# Side-chain chemistry at an antibody interface with Protein C10

Protein C10 from Chironomini poses a mixed chemical problem: its helical surface sets nonpolar side chains beside acidic and basic ones, with a C-terminal tail nearby. An antibody Fv must cover the nonpolar atoms without stranding charged groups away from water.

Target sequence: MSHSINLETTRSILIDILKAITLPENSKRINDAKSASGKETIKFFQNVFPIVMEIQMQVVTKYGFAGREGLVLYEQLVREFENTDQEIARLREQIRQNYLPPMSSGSSPDILI

Starting Fv: VH: EVQLVESGGGLVQPGGSLRLSCAASGLTISLYRMRWVRQAPGKGLEWVSLISTSGSANYADSVKGRFIISRHNSKNILYLQMNSLRAEDTAVYFCARDMFPYGSDVWGQGTAVTVSA VL: DIQLTQSPSFLSASVGDRVTITCRASQGELIRLAWYQQKPGRAPKLLIYAAVNLDSGVPSRFSGSGSGTVFTLTISSLQPEDFATYYCQQLSRRRDTFGQGTKLEIK

This is the structural model for those sequences.
């Protein structure tokens, strides 16, 4: 199965993900998970990351990226634009802020999702 | 069903060359990050090489400059060209699909390489 | 680069035992850690991804956890089919690192 996306579609997907994260039911799930995590960085990531990944997976399915394989393919394709387009990089960072601890900026890009 | 099948292993003298193949079915290898991992007899897993979806390659220090990872998109085959082979390259070589950040979910059964005079 | 040190390197246990294997990363807080099971003559099998999540079809007696740079794999009640070597792996986009392995044998 061949997948390709262009810059405009990539931006639309990222905007749709951010909109989905802000939906009341999703925002509540994320905030409850953050509250349950306290201040421990690993707990924060462990509790919030799966929720954000599920939301992303639901959004990207609408663009032909079904399931875990679809999400992985999507993220690999978006990574290429993220390296060369400042708006894509900004949108991706906004998504990451939903599952990264508040003060952990500067992590190596090789280990970031 | 997703499968990876390695081939091309065998006995080779030090300084020799060998090309391993990894034939994929049920997936298009150019859409995924793919890796080679080896295991010397009685030893642990050692990462060897990774090829990204864009074709960028990365190598372990122990093989850098001697091994070349590549793929043939229309044949759906991943390759590892191994040059200037040494005794310490003796291992079973596995190919695997990299599902970063989830790990390697599909592995082949491996192909054995023996480097011996 | 990140180094992964597993402990113990070797463990002898009986069916029914609770077993814990530890993987310590040399640095980093946001490590994407996977656990694999490997039986002799076989390819590795993914057990756990992102430190705590069971892969599809993995029995619920397996669990993963992590705190700081220390990660654990626990088998709550050891079964005969669980005797194998276990590896942790740190995933990154350009390089991978495996722990040295923990061989779990029947006592």
């Amino acid at each position: 199965m061949s997948h390709s996306i262009n810059l405009e579609t990539t931006r639309s997907i990222l905007i749709d993900i951010l909109k989905a994260i802000t939906l009341p039911e999703n925002s509540k799930r994320i905030n409850d998970a953050k509250s349950a995590s306290g201040k421990e960085t690993i707990k924060f990531f462990q509790n919030v990351f799966p929720i954000v990944m599920e939301i992303q997976m639901q959004v990207v399915t609408k663009y032909g990226f079904a399931g875990r394989e679809g999400l992985v393919l999507y993220e690999q394709l978006v990574r290429e634009f993220e390296n060369t387009d400042q708006e894509i990089a900004r949108l991706r960072e906004q998504i990451r802020q939903n599952y990264l601890p508040p003060m952990s900026s500067g992590s190596s890009p090789d280990i970031l999702i | 069903e997703v499968q990876l099948v390695e081939s091309g292993g065998g006995l080779v003298q030090p300084g020799g060359s060998l090309r391993l193949s990894c034939a994929a079915s049920g997936l298009t290898i150019s859409l995924y990050r793919m890796r080679w991992v080896r295991q010397a007899p009685g030893k642990g897993l050692e990462w060897v090489s990774l090829i990204s979806t864009s074709g960028s390659a990365n190598y372990a220090d122990s093989v850098k400059g001697r091994f070349i990872i590549s793929r043939h998109n229309s044949k759906n085959i991943l390759y590892l060209q191994m040059n200037s082979l040494r005794a310490e390259d003796t291992a079973v070589y596995f190919c695997a699909r990299d599902m970063f950040p989830y790990g390697s979910d599909v592995w082949g059964q491996g192909t054995a390489v023996t480097v011996s005079a | 680069d990140i180094q992964l040190t597993q402990s113990p390197s070797f463990l002898s246990a009986s069916v029914g035992d609770r077993v814990t294997i530890t993987c310590r990363a040399s640095q980093g807080e946001l490590i994407r850690l996977a656990w694999y099971q490997q039986k002799p003559g076989r390819a590795p099998k993914l057990l756990i991804y992102a430190a705590v999540n069971l892969d599809s079809g993995v029995p619920s007696r397996f669990s993963g956890s992590g705190s700081g740079t220390v990660f654990t794999l626990t088998i709550s009640s050891l079964q005969p089919e669980d005797f194998a070597t276990y590896y942790c792996q740190q995933l990154s986009r350009r390089r991978d690192t495996f722990g040295q392995g923990t061989k779990l044998e029947i006592k």

All structures and binding effects here are computed estimates that await experimental confirmation. Numbering is sequential along each chain. Binder residues are marked heavy or light, and unmarked residues belong to the target. Each mutant is built on, and compared with, the best design so far, called the working design.

## CDR-H1 and the light-chain contacts

The first mutant changes L to N at heavy position 31 and N to F at light position 53. The leucine rests on L73, while the original asparagine only grazes P50. In the model, the pair seems strongly favorable to binding, and it becomes the working design. The pose shifts: heavy N31 keeps L73 and hydrogen-bonds to the H3 backbone, while light F53 covers F45, Q46, F49 and P50. Burying this largely nonpolar patch probably helps, although neither mutation is tested alone.

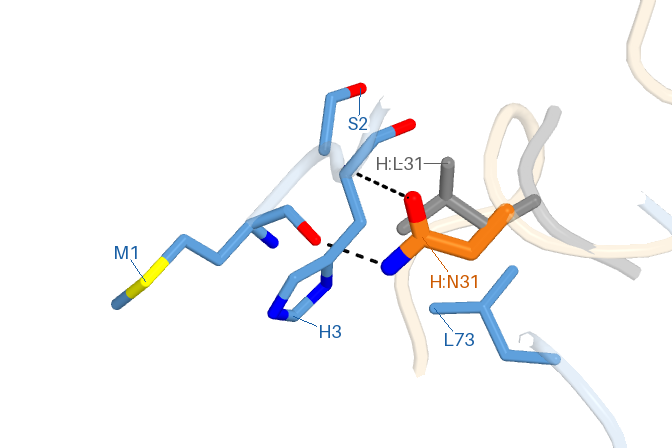
Heavy L to N at position 31, with the old side chain gray, the new one orange, and target M1, S2, H3 and L73 blue. Here and below, any dashes link polar atoms that lie close in one sampled model; some don't hold up in repeat predictions, and the text doesn't count them.

Next come N to I at heavy position 31, which contacts H3 and L73, and R to K at heavy position 33, which contacts Q76. In silico, affinity declines sharply. The Fv adopts a different pose, with heavy I31 on V72 and Q76 and heavy K33 lacking a steady partner. Isoleucine cannot form the asparagine's side-chain hydrogen bond, which may contribute.

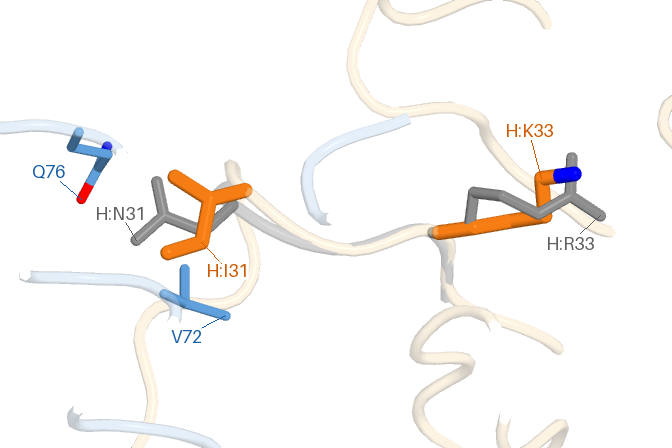
Heavy N to I at 31 and R to K at 33 near target V72 and Q76, with the old binder laid onto the new pose.

L to H at light position 30 accompanies F to R at light position 53, replacing residues on I111 and the F45–P50 patch, respectively. For binding, the combination is predicted to be detrimental. In a shifted pose, light H30 retains I111, but light R53 keeps only P50, suggesting that a charged chain covers this patch poorly.

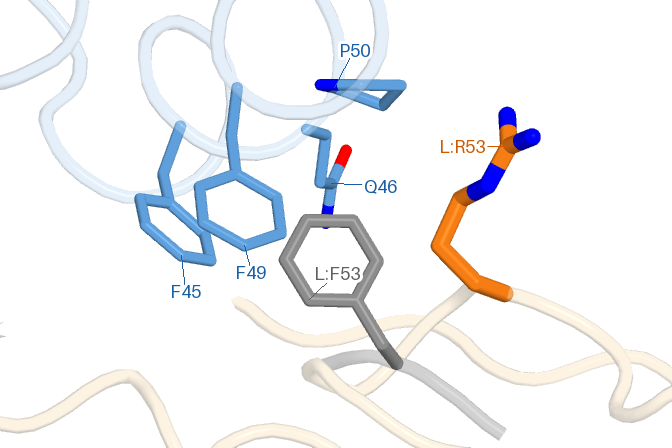
Light F to R at 53, with target F45, Q46, F49 and P50.

Y to H at heavy position 32 replaces a hydrogen-bond partner of E69, and Y to D at light position 49 replaces a framework residue skirting R68. As a result, much of the predicted affinity is lost. The pose moves, heavy H32 merely brushes E69 and Q76, and light D49 finds no lasting contact. Both side chains may be too short.

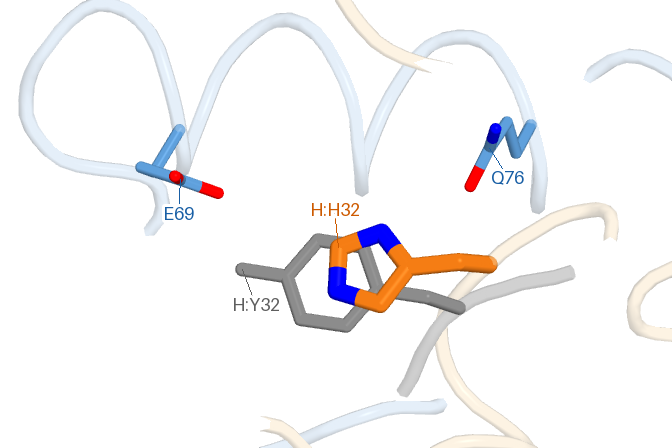
Heavy Y to H at 32, with target E69 and Q76.

Another mutant combines T to K at heavy position 28, loosely beside M1, with I to E at light position 31, which lies on F45. The computed effect appears unfavorable. Heavy K28 only grazes S2, while light E31 contacts F45 and L112, nonpolar neighbours that probably compensate poorly for dehydrating a carboxylate.

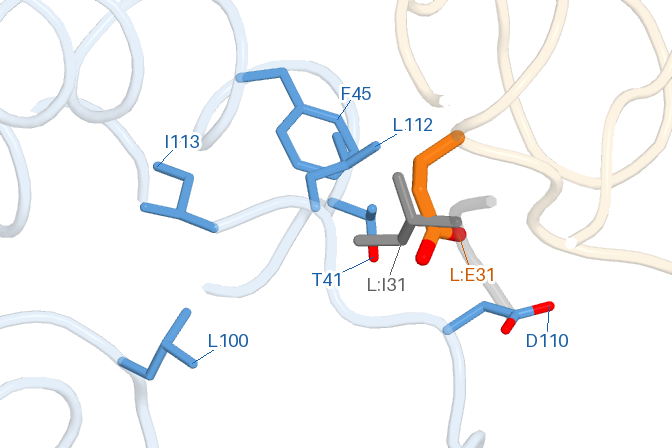
Light I to E at 31, with target residues including F45, L100, L112 and I113.

## CDR-L2 and the surrounding loops

V to I at light position 52, against I42, F45 and Q46, is paired with R to K at light position 93, against N83 and D110. Modelled affinity falls below that of the working design. Light I52 keeps the same partners, and light K93 gives up N83 but forms a salt bridge with D110. These contacts do not readily explain the decline.

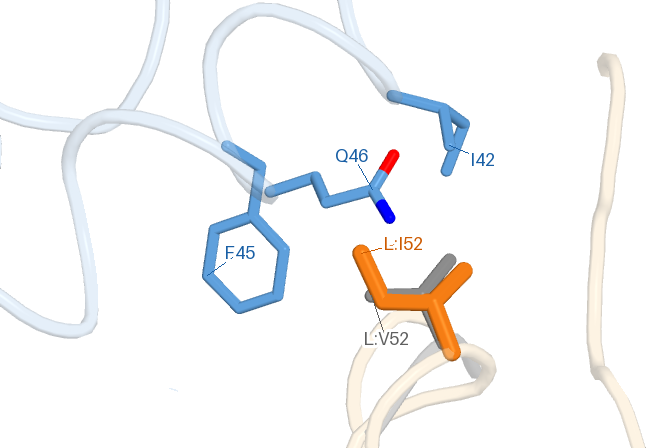
Light V to I at 52, with target I42, F45 and Q46.

L to P at light position 30, which rests on I111, is tested with Y to D at light position 49, at the edge of R68. The predicted effect on binding is severely detrimental. In a displaced pose, light P30 leaves I111 and skims I42, while light D49 forms no salt bridge with R68. Proline may distort the loop, although the aspartate is common to this and an earlier large decline.

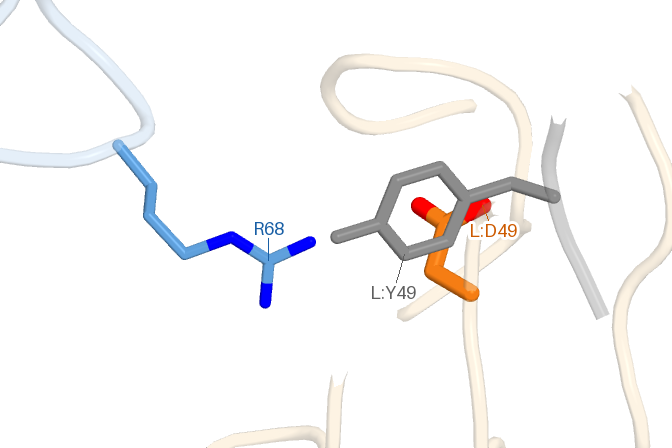
Light Y to D at 49, with target R68.

R to I at heavy position 97 replaces the salt-bridge partner of E69, while F to Y at light position 53 adds a hydroxyl to the ring on the F45–P50 patch. Computed affinity drops steeply as a result. No reliable pose emerges, so the missing charge pair is only a plausible cause.

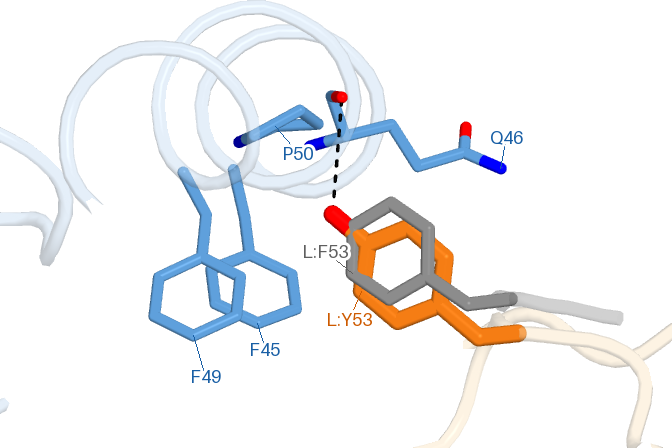
Light F to Y at 53, with target F45, Q46, F49 and P50.

F to W at light position 53 enlarges the ring on that patch, and S to A at light position 92 alters a marginal contact with D110. The pair seems unfavorable to predicted binding. Light A92 remains peripheral. As the pose shifts, light W53 hydrogen-bonds to the Q46 backbone and keeps P50 but loses F45 and F49, perhaps because the larger ring fits less well.

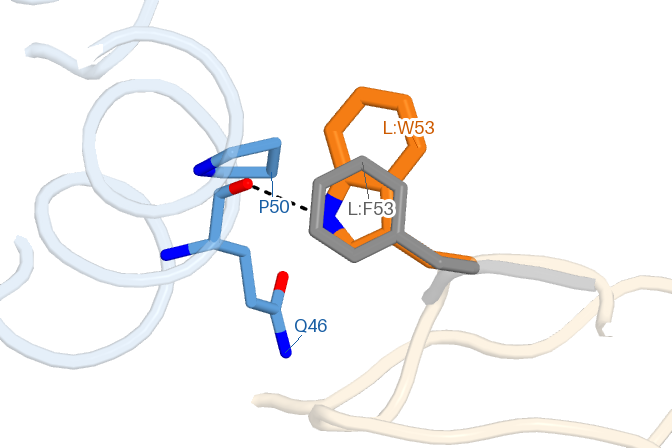
Light F to W at 53 near target Q46 and P50, with the old binder laid onto the new pose.

F to S at heavy position 100 and F to L at light position 53 replace the rings on R79 and the F45–P50 patch. In silico, this mutant binds less well. The Fv shifts, leaving heavy S100 faintly touching V72 and light L53 on F49 and P50 alone. Reduced coverage at either site could be responsible.

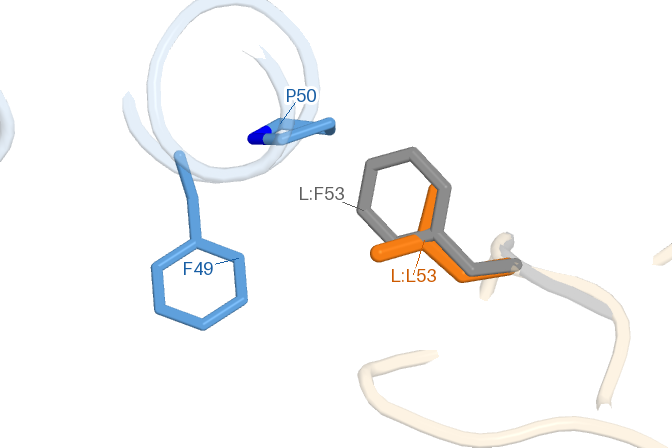
Light F to L at 53 near target F49 and P50, with the old binder laid onto the new pose.

I to Y at light position 31, on F45, is combined with A to V at light position 51, which has no stable partner. The mutations are predicted to benefit binding, and both enter the working design. Light Y31 extends from F45 to L100 and I113, and light V51 reaches I42. Together they probably bury more nonpolar surface.

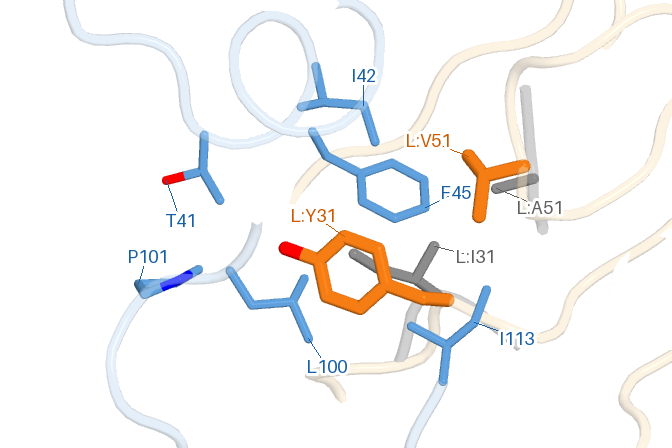
Light I to Y at 31 and A to V at 51, with target residues including I42, F45, L100 and I113.

Y to L at heavy position 32, now against E69 and V72, accompanies G in place of F at light position 53, on the F45–P50 patch. A large loss of computed affinity follows. The pose changes, heavy L32 moves to Q76, and light G53 makes no steady contact. Leaving the patch uncovered is a likely cost.

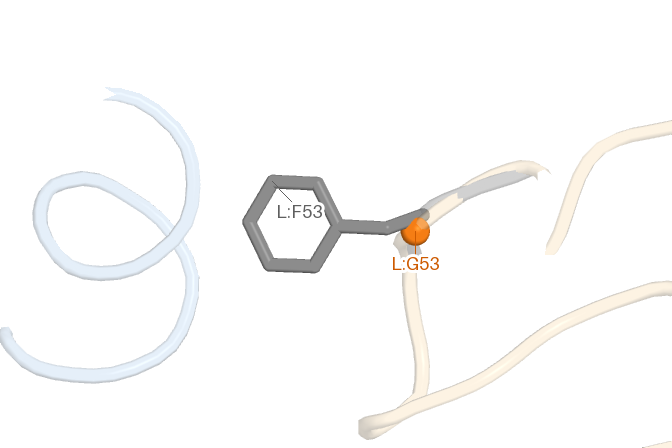
Light F to G at 53, with the old binder laid onto the new pose and no target residue near enough to draw.

R to G at heavy position 33, which lies on Q76, is paired with L to K at light position 30, now scarcely touching I111. The pair seems inconsequential for modelled binding and is not retained. Both new residues make only marginal contact, while heavy F100 gains a backbone hydrogen bond to Q76. The arginine side chain thus looks dispensable here.

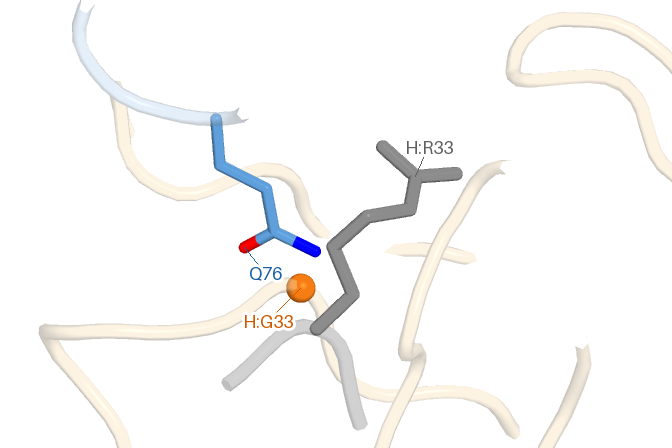
Heavy R to G at 33, with target Q76.

## CDR-H3, CDR-L3 and their neighbours

Y to M at heavy position 102, on V72, is tested with V to D at light position 52, on I42, F45 and Q46. In silico, affinity declines greatly. The complex has no trustworthy pose, but introducing a charge beside I42 and F45 could be costly, as could removing the tyrosine ring.

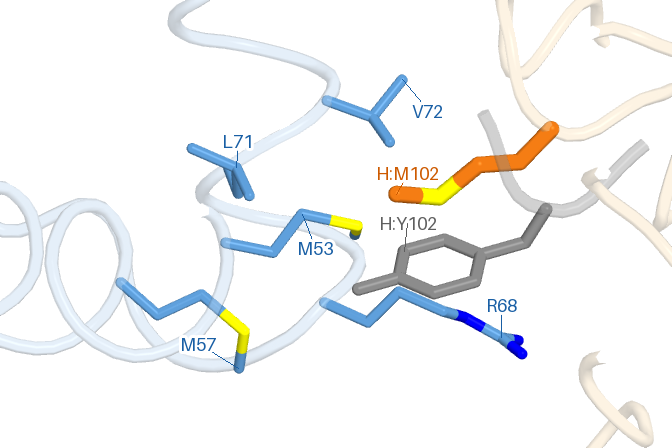
Heavy Y to M at 102, with target M53, M57, R68, L71 and V72.

P to F at heavy position 101, against F49, is combined with R to F at light position 93, which forms salt bridges with E80 and D110. For predicted binding, the pair is beneficial, and both are carried forward. Heavy F101 spreads across F49, M53, L71, E75 and I113. Light F93 lies along R79, E80 and D110, preserving a backbone hydrogen bond to D110. The added packing apparently outweighs the lost salt bridges.

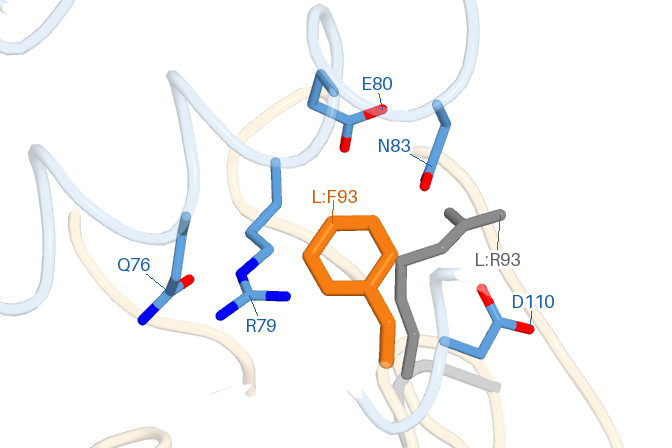
Light R to F at 93, with target Q76, R79, E80, N83 and D110.

Y to E at heavy position 102, now on R68 and V72, accompanies G to L at light position 28, just touching I111. As a result, predicted affinity is lost. Heavy E102 finds no steady partner despite the nearby arginine. Light L28 only skims M103 and I111, and light E29 loses its hydrogen bonds to S104. Either local disruption could explain the decline.

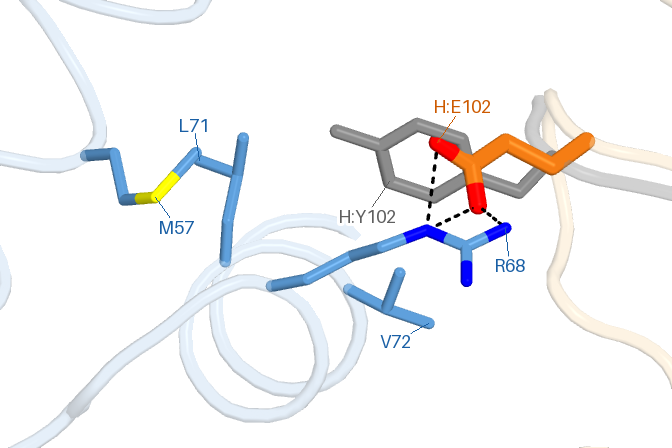
Heavy Y to E at 102, with target M57, R68, L71 and V72.

Y to T at heavy position 102 and F to N at light position 93 replace the rings on R68 and V72 and on R79, E80 and D110. In the model, this seems highly unfavorable to binding. The pose is uncertain, but small polar side chains presumably cannot supply the same packing.

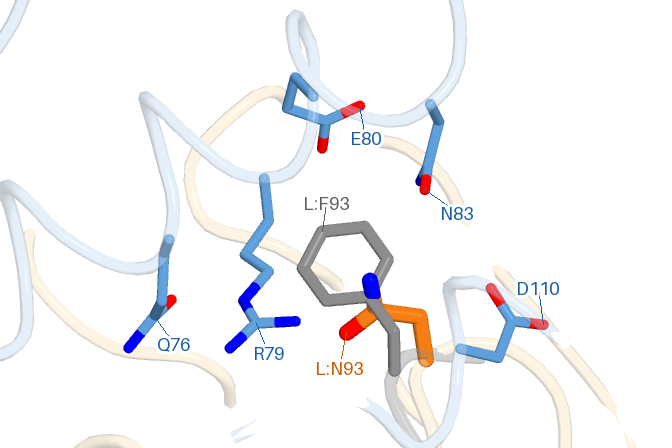
Light F to N at 93, laid onto the earlier pose, with target Q76, R79, E80, N83 and D110.

Y to H at heavy position 32, against E69, is paired with Q to W at light position 90, which grazes I111. Computed affinity declines relative to the working design. Heavy H32 retains E69, light W90 has no stable target contact, and heavy F101 loses L71 and E75. The bulky tryptophan may disturb neighbouring loops.

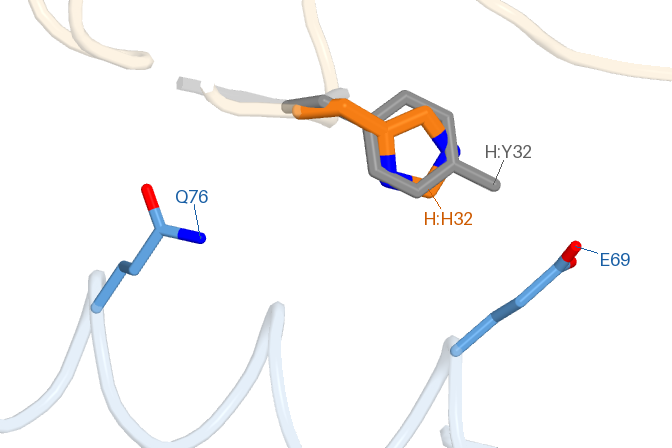
Heavy Y to H at 32, with target E69 and Q76.

## Requirements of the site

The best design carries heavy N31 and F101 with light Y31, V51, F53 and F93. It is predicted to bind far better than the starting Fv, with a confidently modelled interface.

Final Fv: VH: EVQLVESGGGLVQPGGSLRLSCAASGLTISNYRMRWVRQAPGKGLEWVSLISTSGSANYADSVKGRFIISRHNSKNILYLQMNSLRAEDTAVYFCARDMFFYGSDVWGQGTAVTVSA VL: DIQLTQSPSFLSASVGDRVTITCRASQGELYRLAWYQQKPGRAPKLLIYAVVFLDSGVPSRFSGSGSGTVFTLTISSLQPEDFATYYCQQLSFRRDTFGQGTKLEIK

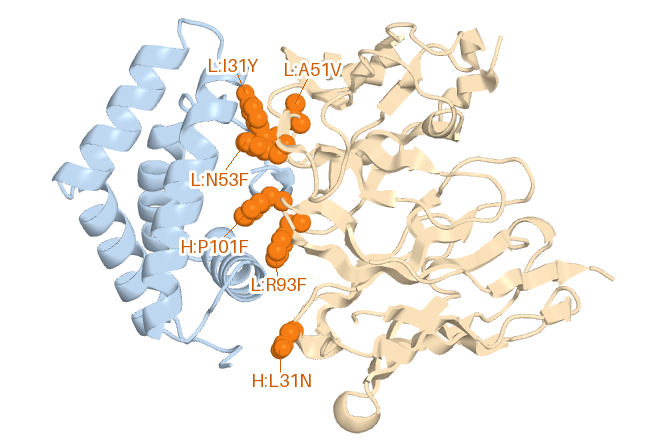
The final complex, with the target pale blue, the binder pale orange and side chains that differ from the start as orange spheres.

Because mutations come in pairs, individual preferences remain inferences. The predictions favor broad aromatic coverage: light F53 on F45, Q46, F49 and P50, light Y31 between F45 and I113, heavy F101 against F49, M53 and L71, and light F93 along R79 and E80. Compact valines at light positions 51 and 52 suit I42. They also favor keeping heavy Y32, R97, F100 and Y102 by the helix running from R68 to R79. Polar contacts complete the interface, with light E29 hydrogen-bonding to S104 and S107, light R32 to the tail backbone, and light R94 pairing with D110.

The predictions disfavor charges on the nonpolar surface around I42 and F45, every tested replacement of light F53 or heavy Y102, and acidic substitutions made near R68, where proximity alone yields no salt bridge.